Substitutions in a minibinder against a Corallincola DUF2170 family protein

A tyrosine on a loop marked the binding site on the target, a DUF2170 family protein from Corallincola. Beside that loop, two helical stretches offered hydrophobic side chains mixed with acidic ones. Nothing was tested at the bench: all structures and effects on binding were computed.

Target sequence: MSWTTQTLLDAMYELDAITSGEVTVSLVGDCLAATMHEQGDLPVVISISEDQMLMESVLFPVAVVKDKVALNDEFLRNHKYLPLSTVAIETINGEDHYVLFGALSATSTIENVMLELTSLADNVLTVAEACEDQIARHPAAE

Starting binder, 91 residues: MPELELDPDMTAEEAFERMVEYIEEKYPKNPFYAKLLKARLRLALEKVEGLGEDEPVPVPFDVDGRARTYNLTPGGLFPFFRRIAELLRER

This is the structural model for those sequences.
């Protein structure tokens, strides 16, 4: 049977990762919002449409990248080496962002859902570390 | 590529730097992938920081699409590096 947002939330509340506080999950609109406390409080959005579950986390805005053409080429060449994740650009609040996401069947086992969630969060940390020198950040000022 | 040589007297940080050199020699034409592998190694080191020598933590790690979860301990760091180097030589 396919997960709905509510049935997945109910199942996740029974998991040790959630009851221990390693992951916080809640319903936000039509999606689940997970906070990955073991990966620096990384937010992940989980959305379910009929046959598909998507998990997404934002990397950084495209605008802060020194050379987006080069970075896009590197992502396209290498995203297969991010287990269970891939890279896309999405417009969020009118600005383009790089995101990492994973797509699962809505019939995936709860164990596979949690594997995807933790894999995605770990991949975000890996990509953020790997891309540090490609970010044109503001000096640390207000 | 020759086998990875790790002096048993190296610190974890020195062994990490040796691994980075090993990875960069493997991927001179794909420096972005070398940076991904370096980041994975750094994050693995961070996961074992402060643990007891035999205290395991699960560390997922992928080399060229061969993803595994390793039960890494601080005392097992050099065998782990040698295993990753072995995987690098297979490709």
């Amino acid at each position: 049977m396919s997960w709905t947002t509510q049935t997945l939330l109910d199942a996740m509340y029974e998991l040790d990762a959630i009851t221990s506080g390693e992951v916080t999950v809640s319903l936000v609109g039509d999606c689940l919002a997970a906070t990955m406390h073991e990966q620096g409080d990384l937010p992940v959005v989980i959305s379910i449409s009929e046959d598909q579950m998507l998990m997404e986390s934002v990397l950084f805005p495209v605008a802060v990248v020194k050379d987006k053409v080069a970075l896009n080429d590197e992502f396209l060449r290498n995203h297969k080496y991010l287990p269970l994740s891939t890279v896309a650009i999405e417009t969020i609040n009118g600005e383009d962002h790089y995101v990492l996401f994973g797509a699962l069947s809505a019939t995936s086992t709860i164990e596979n859902v949690m594997l995807e969630l933790t894999s995605l969060a770990d991949n975000v940390l890996t990509v953020a570390e790997a891309c540090e020198d490609q970010i044109a950040r503001h000096p640390a000022a207000e | 590529m020759p086998e990875l040589e790790l002096d048993p007297d190296m610190t974890a940080e020195e062994a990490f730097e040796r691994m980075v050199e090993y990875i960069e020699e493997k991927y001179p034409k794909n420096p972005f992938y070398a940076k991904l592998l370096k980041a994975r190694l750094r994050l693995a080191l961070e996961k074992v920081e402060g643990l007891g020598e035999d205290e395991p933590v699960p560390v997922p790690f992928d080399v060229d699409g061969r993803a595994r979860t390793y039960n890494l301990t601080p005392g097992g760091l050099f065998p782990f590096f040698r295993r990753i180097a072995e995987l690098l030589r297979e490709r």

The starting binder engaged mainly through its second helix, with its Tyr33 and Arg40 meeting the target's loop tyrosine, Tyr81. Each candidate carried binder substitutions made on the parent sequence, the best design up to that point.

Candidate 1. Alanine 39 went to arginine and leucine 43 to tyrosine, both in the second helix. Ala39 had rested on target Thr126 and Glu129, and Leu43 on target Leu125 and Thr126. Binding under these substitutions was predicted to be severely impaired. No reliable complex emerged, perhaps because the larger side chains crowded the target helix.

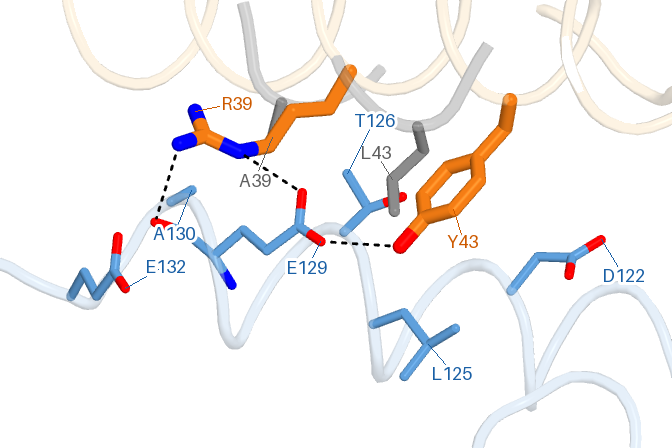
Alanine 39 to arginine and leucine 43 to tyrosine near target Leu125, Thr126 and Glu129, with old side chains gray, new ones orange and target residues blue. Throughout, dashed lines are the polar contacts of just the one model drawn; the text follows the consensus of the predictions, so the two can differ.

Candidate 2. Phenylalanine 32 went to lysine and alanine 39 to valine. Phe32 had lain against target Leu71, Glu74, Phe75, Asn78 and Cys131, and Ala39 against target Thr126 and Glu129. Predicted binding went down sharply. The binder's placement became uncertain; burying a charge in a partly hydrophobic patch was one plausible cause.

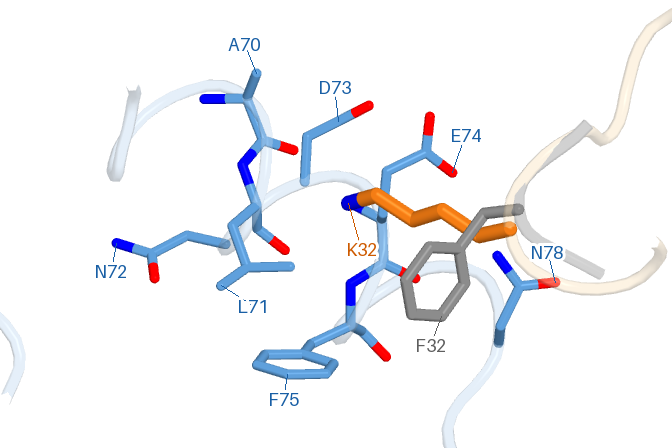
Phenylalanine 32 to lysine, overlaid on the parent's pose, near target Leu71, Glu74 and Phe75.

Candidate 3. Phenylalanine 32, in that same patch, went to tyrosine, and leucine 36, which touched target Leu82, to isoleucine. The variant was expected to bind far less tightly than the parent sequence. It found no dependable pose, suggesting little tolerance for the added hydroxyl, the shifted branch, or both.

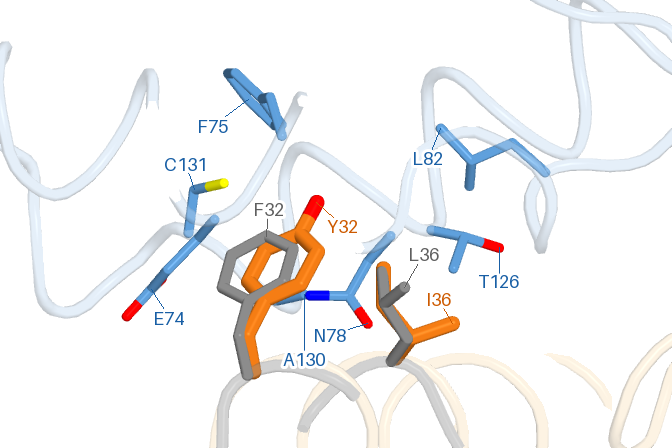
Phenylalanine 32 to tyrosine and leucine 36 to isoleucine near target Phe75, Asn78 and Leu82.

Candidate 4. Phenylalanine 32 went to tryptophan, arginine 42 to alanine and proline 60 to lysine. Unlike the well-packed Phe32, Arg42 and Pro60 had only grazed the target, at Glu129 and Asp122 respectively. The computed effect on binding was a large reduction. Contacts could not be assigned, though tryptophan may have been too bulky.

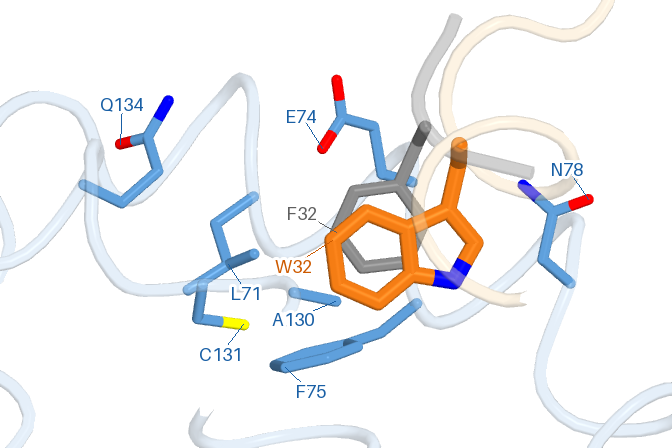
Phenylalanine 32 to tryptophan near target Leu71, Phe75 and Cys131.

Candidate 5. Tyrosine 33, which leaned on target Tyr81, went to tryptophan, and alanine 39, facing target Thr126 and Glu129, to phenylalanine. Modelled binding was greatly impaired, and no credible pose remained. Every enlargement of Ala39 had now accompanied a loss, which hinted at tight space, although none was made alone.

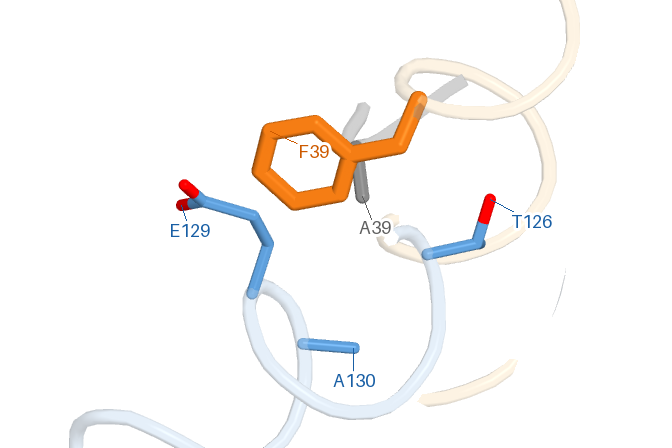
Alanine 39 to phenylalanine near target Thr126, Glu129 and Ala130.

Candidate 6. Glycine 50 went to lysine and aspartate 64 to glutamate. Gly50, in the second helix, had no lasting target contact, while Asp64, in a loop, brushed target Tyr81. Predicted binding went up, and this became the parent sequence. Neither position gained contacts, though binder Leu36 now reached target Ala130. Lysine may have steadied the helix better than glycine, but the contacts did not settle the cause.

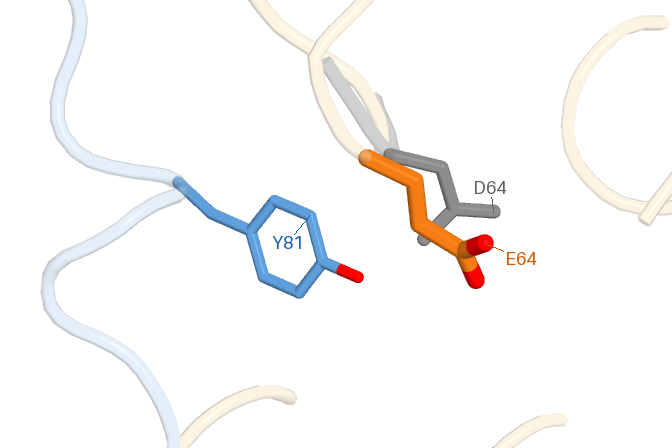
Aspartate 64 to glutamate near target Tyr81.

Candidate 7. Glycine 65, a loop residue skimming target Tyr81, went to leucine, and alanine 67, then without a stable contact, to glutamine. The variant was expected to bind much less tightly than its parent. Neither new side chain engaged the target. Contacts shifted along the second helix, where Leu36 and Arg40 both left target Thr126, so the harm was possibly indirect.

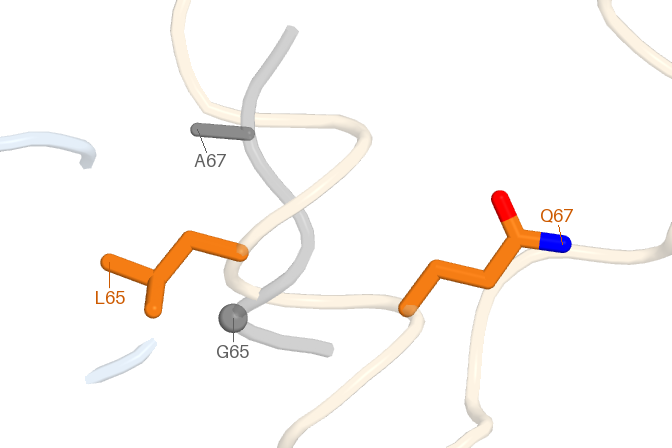
Glycine 65 to leucine and alanine 67 to glutamine, with the old binder laid onto the new pose and no target residue close enough to draw.

Candidate 8. Tyrosine 33 went to tryptophan and arginine 42 to phenylalanine. Tyr33 had packed against target Tyr81, and Arg42 by then formed a salt bridge with target Glu129. The predicted effect on binding was a steep reduction. No trustworthy pose was obtained; either the lost charge pair or the larger ring at position 33 could have been responsible.

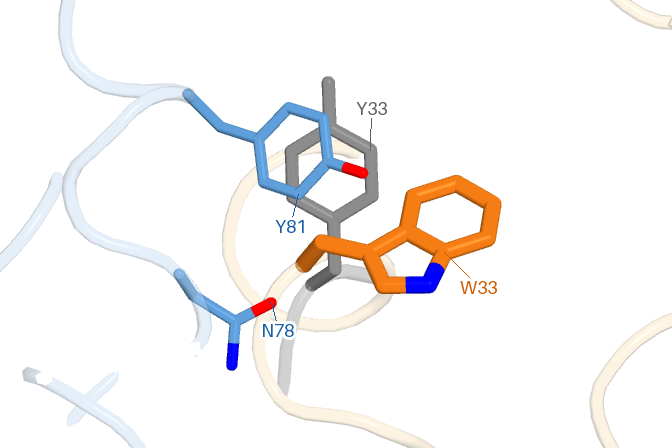
Tyrosine 33 to tryptophan near target Asn78 and Tyr81.

Candidate 9. Leucine 36 went to phenylalanine, glutamate 64 to aspartate and alanine 85 to glutamine. Leu36 had nestled among target Leu82, Thr126, Val127 and Ala130, whereas Glu64 grazed target Tyr81 and Ala85, in the third helix, held no contact. Binding was predicted to be badly impaired. The binder had no clear placement, plausibly because a rigid ring overfilled the leucine's space.

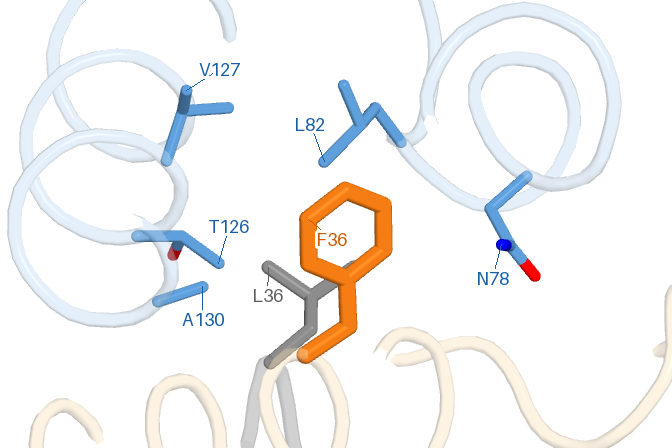
Leucine 36 to phenylalanine near target Leu82, Thr126, Val127 and Ala130.

Candidate 10. Proline 58 went to threonine and proline 60 to isoleucine, both in the first strand. Pro58 had no regular target contact, and Pro60 only just reached target Asp122. Computed binding rose, and both substitutions were carried forward. Ile60 packed against target Pro83, Leu84 and Ser119, although binder Leu36 lost target Ala130. The new hydrophobic contact probably helped, and removing prolines may also have regularized the strand.

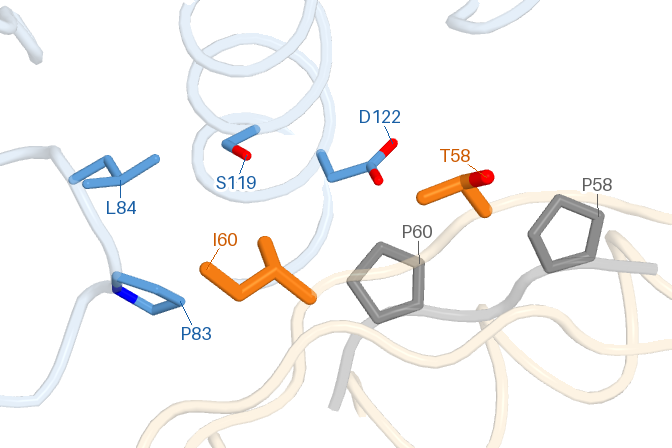
Proline 60 to isoleucine and proline 58 to threonine, with target Pro83, Leu84, Ser119 and Asp122.

Candidate 11. Arginine 42, paired with target Glu129, went to lysine, and aspartate 62, lying on target Tyr81 and Pro83, to methionine. The variant was expected to bind far more weakly than the parent sequence. Both positions kept their partners, and binder Arg40 even added contacts with target Pro83 and Asn123, so the contacts did not explain the loss.

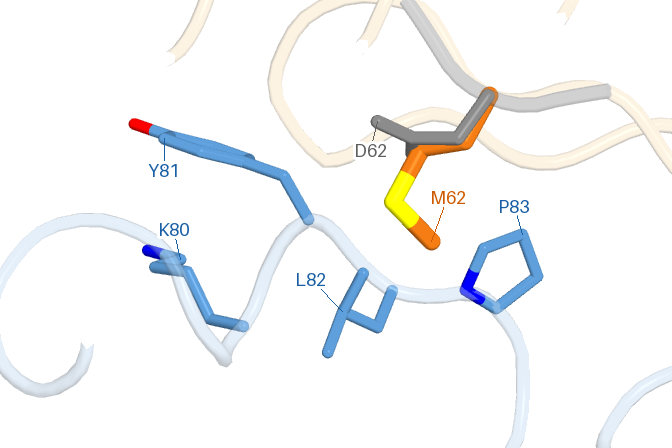
Aspartate 62 to methionine near target Tyr81 and Pro83.

Candidate 12. Phenylalanine 32 went to histidine and arginine 40 to tryptophan. Phe32 had covered the patch around target Phe75, while Arg40 hydrogen-bonded to the backbone of target Tyr81 and lay along Thr126. The modelled effect on binding was a large reduction, with no settled pose. A more polar ring and the loss of arginine's flexible hydrogen-bond donor may both have contributed.

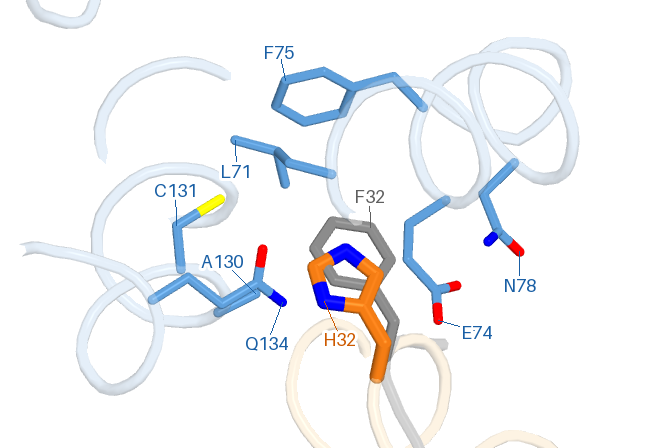
Phenylalanine 32 to histidine, overlaid on the parent's pose, near target Glu74, Phe75 and Cys131.

Candidate 13. Aspartate 7 went to arginine and proline 28 to serine, both in loops without persistent target contacts. Predicted binding was essentially preserved, and the parent sequence was retained. Neither new residue engaged the target. Binder Asn30 lost its hydrogen bond to target Asn78, suggesting that this bond mattered little.

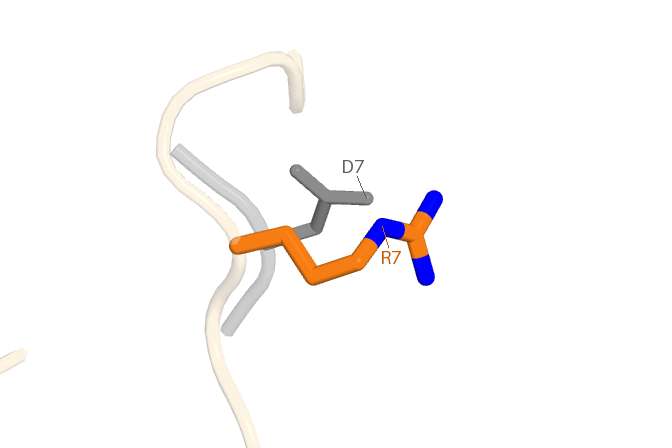
Aspartate 7 to arginine, with no target residue near enough to draw.

Candidate 14. Phenylalanine 32 went to aspartate, arginine 40 to glutamate and glutamate 64 to serine. The first had sat against the target's Phe75 patch, the second had bonded to its Tyr81 backbone, and the third had brushed that tyrosine. Predicted binding fell steeply. No convincing complex formed, possibly because the new carboxylates faced an already acidic surface.

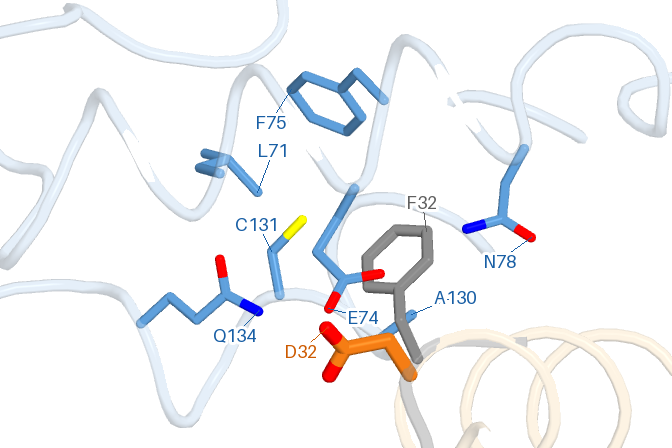
Phenylalanine 32 to aspartate, overlaid on the parent's pose, near target Glu74, Phe75 and Asn78.

Candidate 15. Arginine 40, bonded to the target's Tyr81 backbone, went to glutamate, and alanine 67, lightly touching target Pro83, to glutamine. The variant was expected to bind much less tightly than its parent. Glu40 only skimmed target Thr126, Gln67 stayed marginal, and binder Leu36 slipped off target Leu82 and Thr126. Glutamate cannot donate a hydrogen bond to a backbone carbonyl, a likely cause, though Gln67 had also featured in candidate 7.

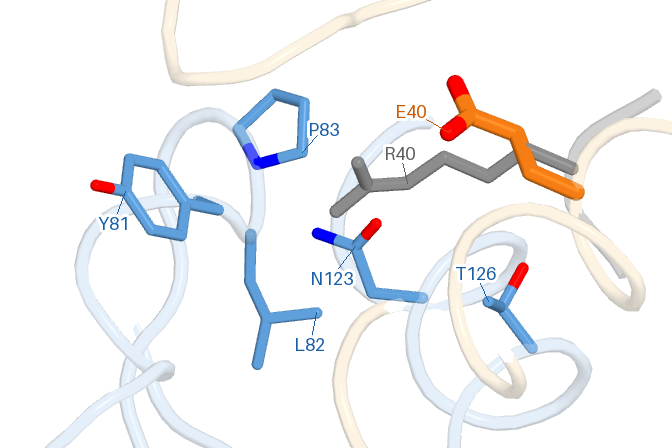
Arginine 40 to glutamate near target Tyr81, Asn123 and Thr126.

Candidate 16. Arginine 18 went to alanine, phenylalanine 32 to leucine and proline 56 to serine. Only Phe32 had held target contacts, with Glu74, Phe75, Asn78, Ala130 and Cys131. The predicted effect on binding was an improvement, and this became the parent sequence. Leu32 kept target Glu74, Phe75 and Ala130, while Ala18 and Ser56 stayed off the interface. A compact hydrophobic side chain may have fitted more comfortably, but its contribution was not isolated.

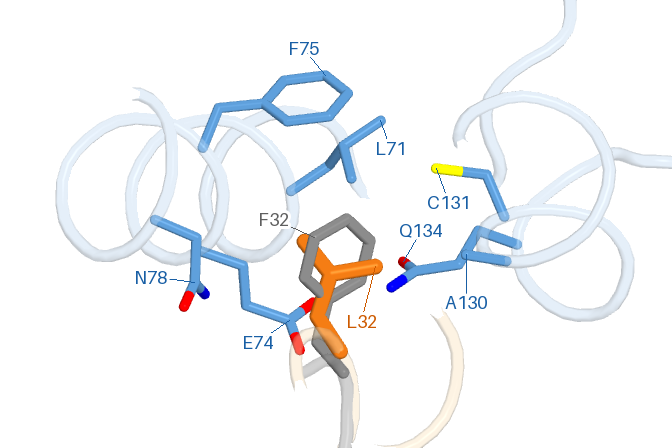
Phenylalanine 32 to leucine near target Glu74, Phe75 and Ala130.

Candidate 17. Leucine 32 went back to phenylalanine, and leucine 36 to asparagine. Leu32 had touched target Glu74, Phe75 and Ala130, and Leu36 target Leu82, Thr126 and Val127. Binding under this pair was predicted to be impaired. Phe32 spread across a wider patch and Asn36 hydrogen-bonded to target Thr126, but binder Arg40 traded the target's Tyr81 backbone for Asn123. The new polar bonds apparently did not repay the lost hydrophobic packing, and the reversion may have cost something too.

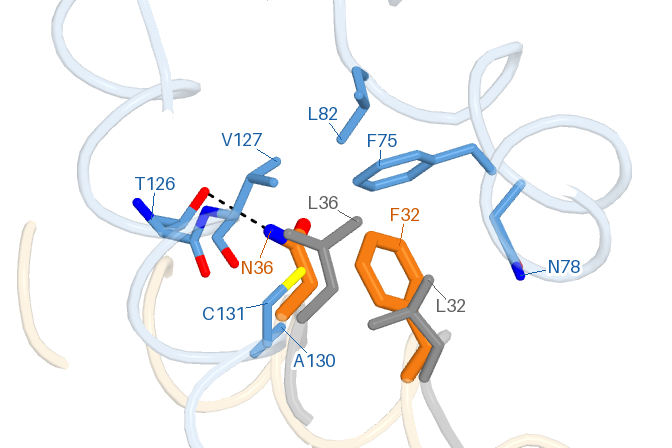
Leucine 32 to phenylalanine and leucine 36 to asparagine near target Phe75, Leu82, Thr126 and Val127.

Candidate 16 was the best design overall, with a confidently modelled interface and predicted binding far better than at the start. It combined its own substitutions with those of candidates 6 and 10.

Final binder sequence: MPELELDPDMTAEEAFEAMVEYIEEKYPKNPLYAKLLKARLRLALEKVEKLGEDESVTVIFDVEGRARTYNLTPGGLFPFFRRIAELLRER

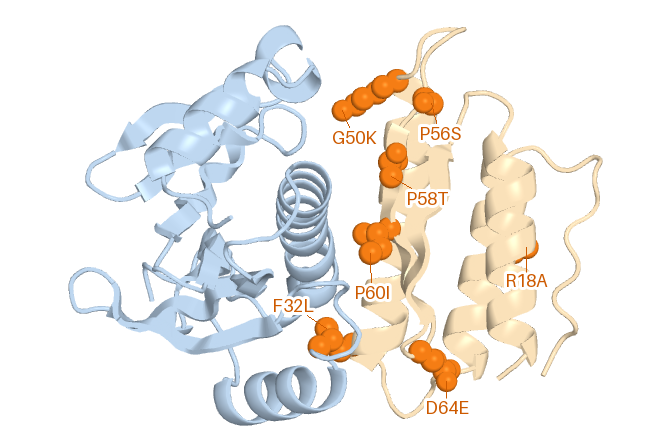
The final complex, with the target pale blue, the binder pale orange and side chains that differ from the start as orange spheres.

The predictions favored a binder helix with medium-sized aliphatic side chains at its contact face: Leu32 against target Phe75 and Ala130, and Leu36 against target Leu82, Thr126 and Val127. A small Ala39 and a hydrophobic Leu43 also lay on target Thr126. At the target loop, the favored design set Tyr33 on target Tyr81, used Arg40 as a donor to that residue's backbone, and placed Ile60 and Asp62 from a strand against target Pro83. Binder Lys35, Arg42 and Lys47 supplied positive partners for target Asp133, Glu129 and Asp122, respectively.

The predictions disfavored charged, polar or oversized residues at binder position 32, bulk at 39, and replacement of Tyr33, Leu36, Arg40 or Arg42, even by similar residues. Because every candidate combined substitutions, these preferences for individual positions remained inferences.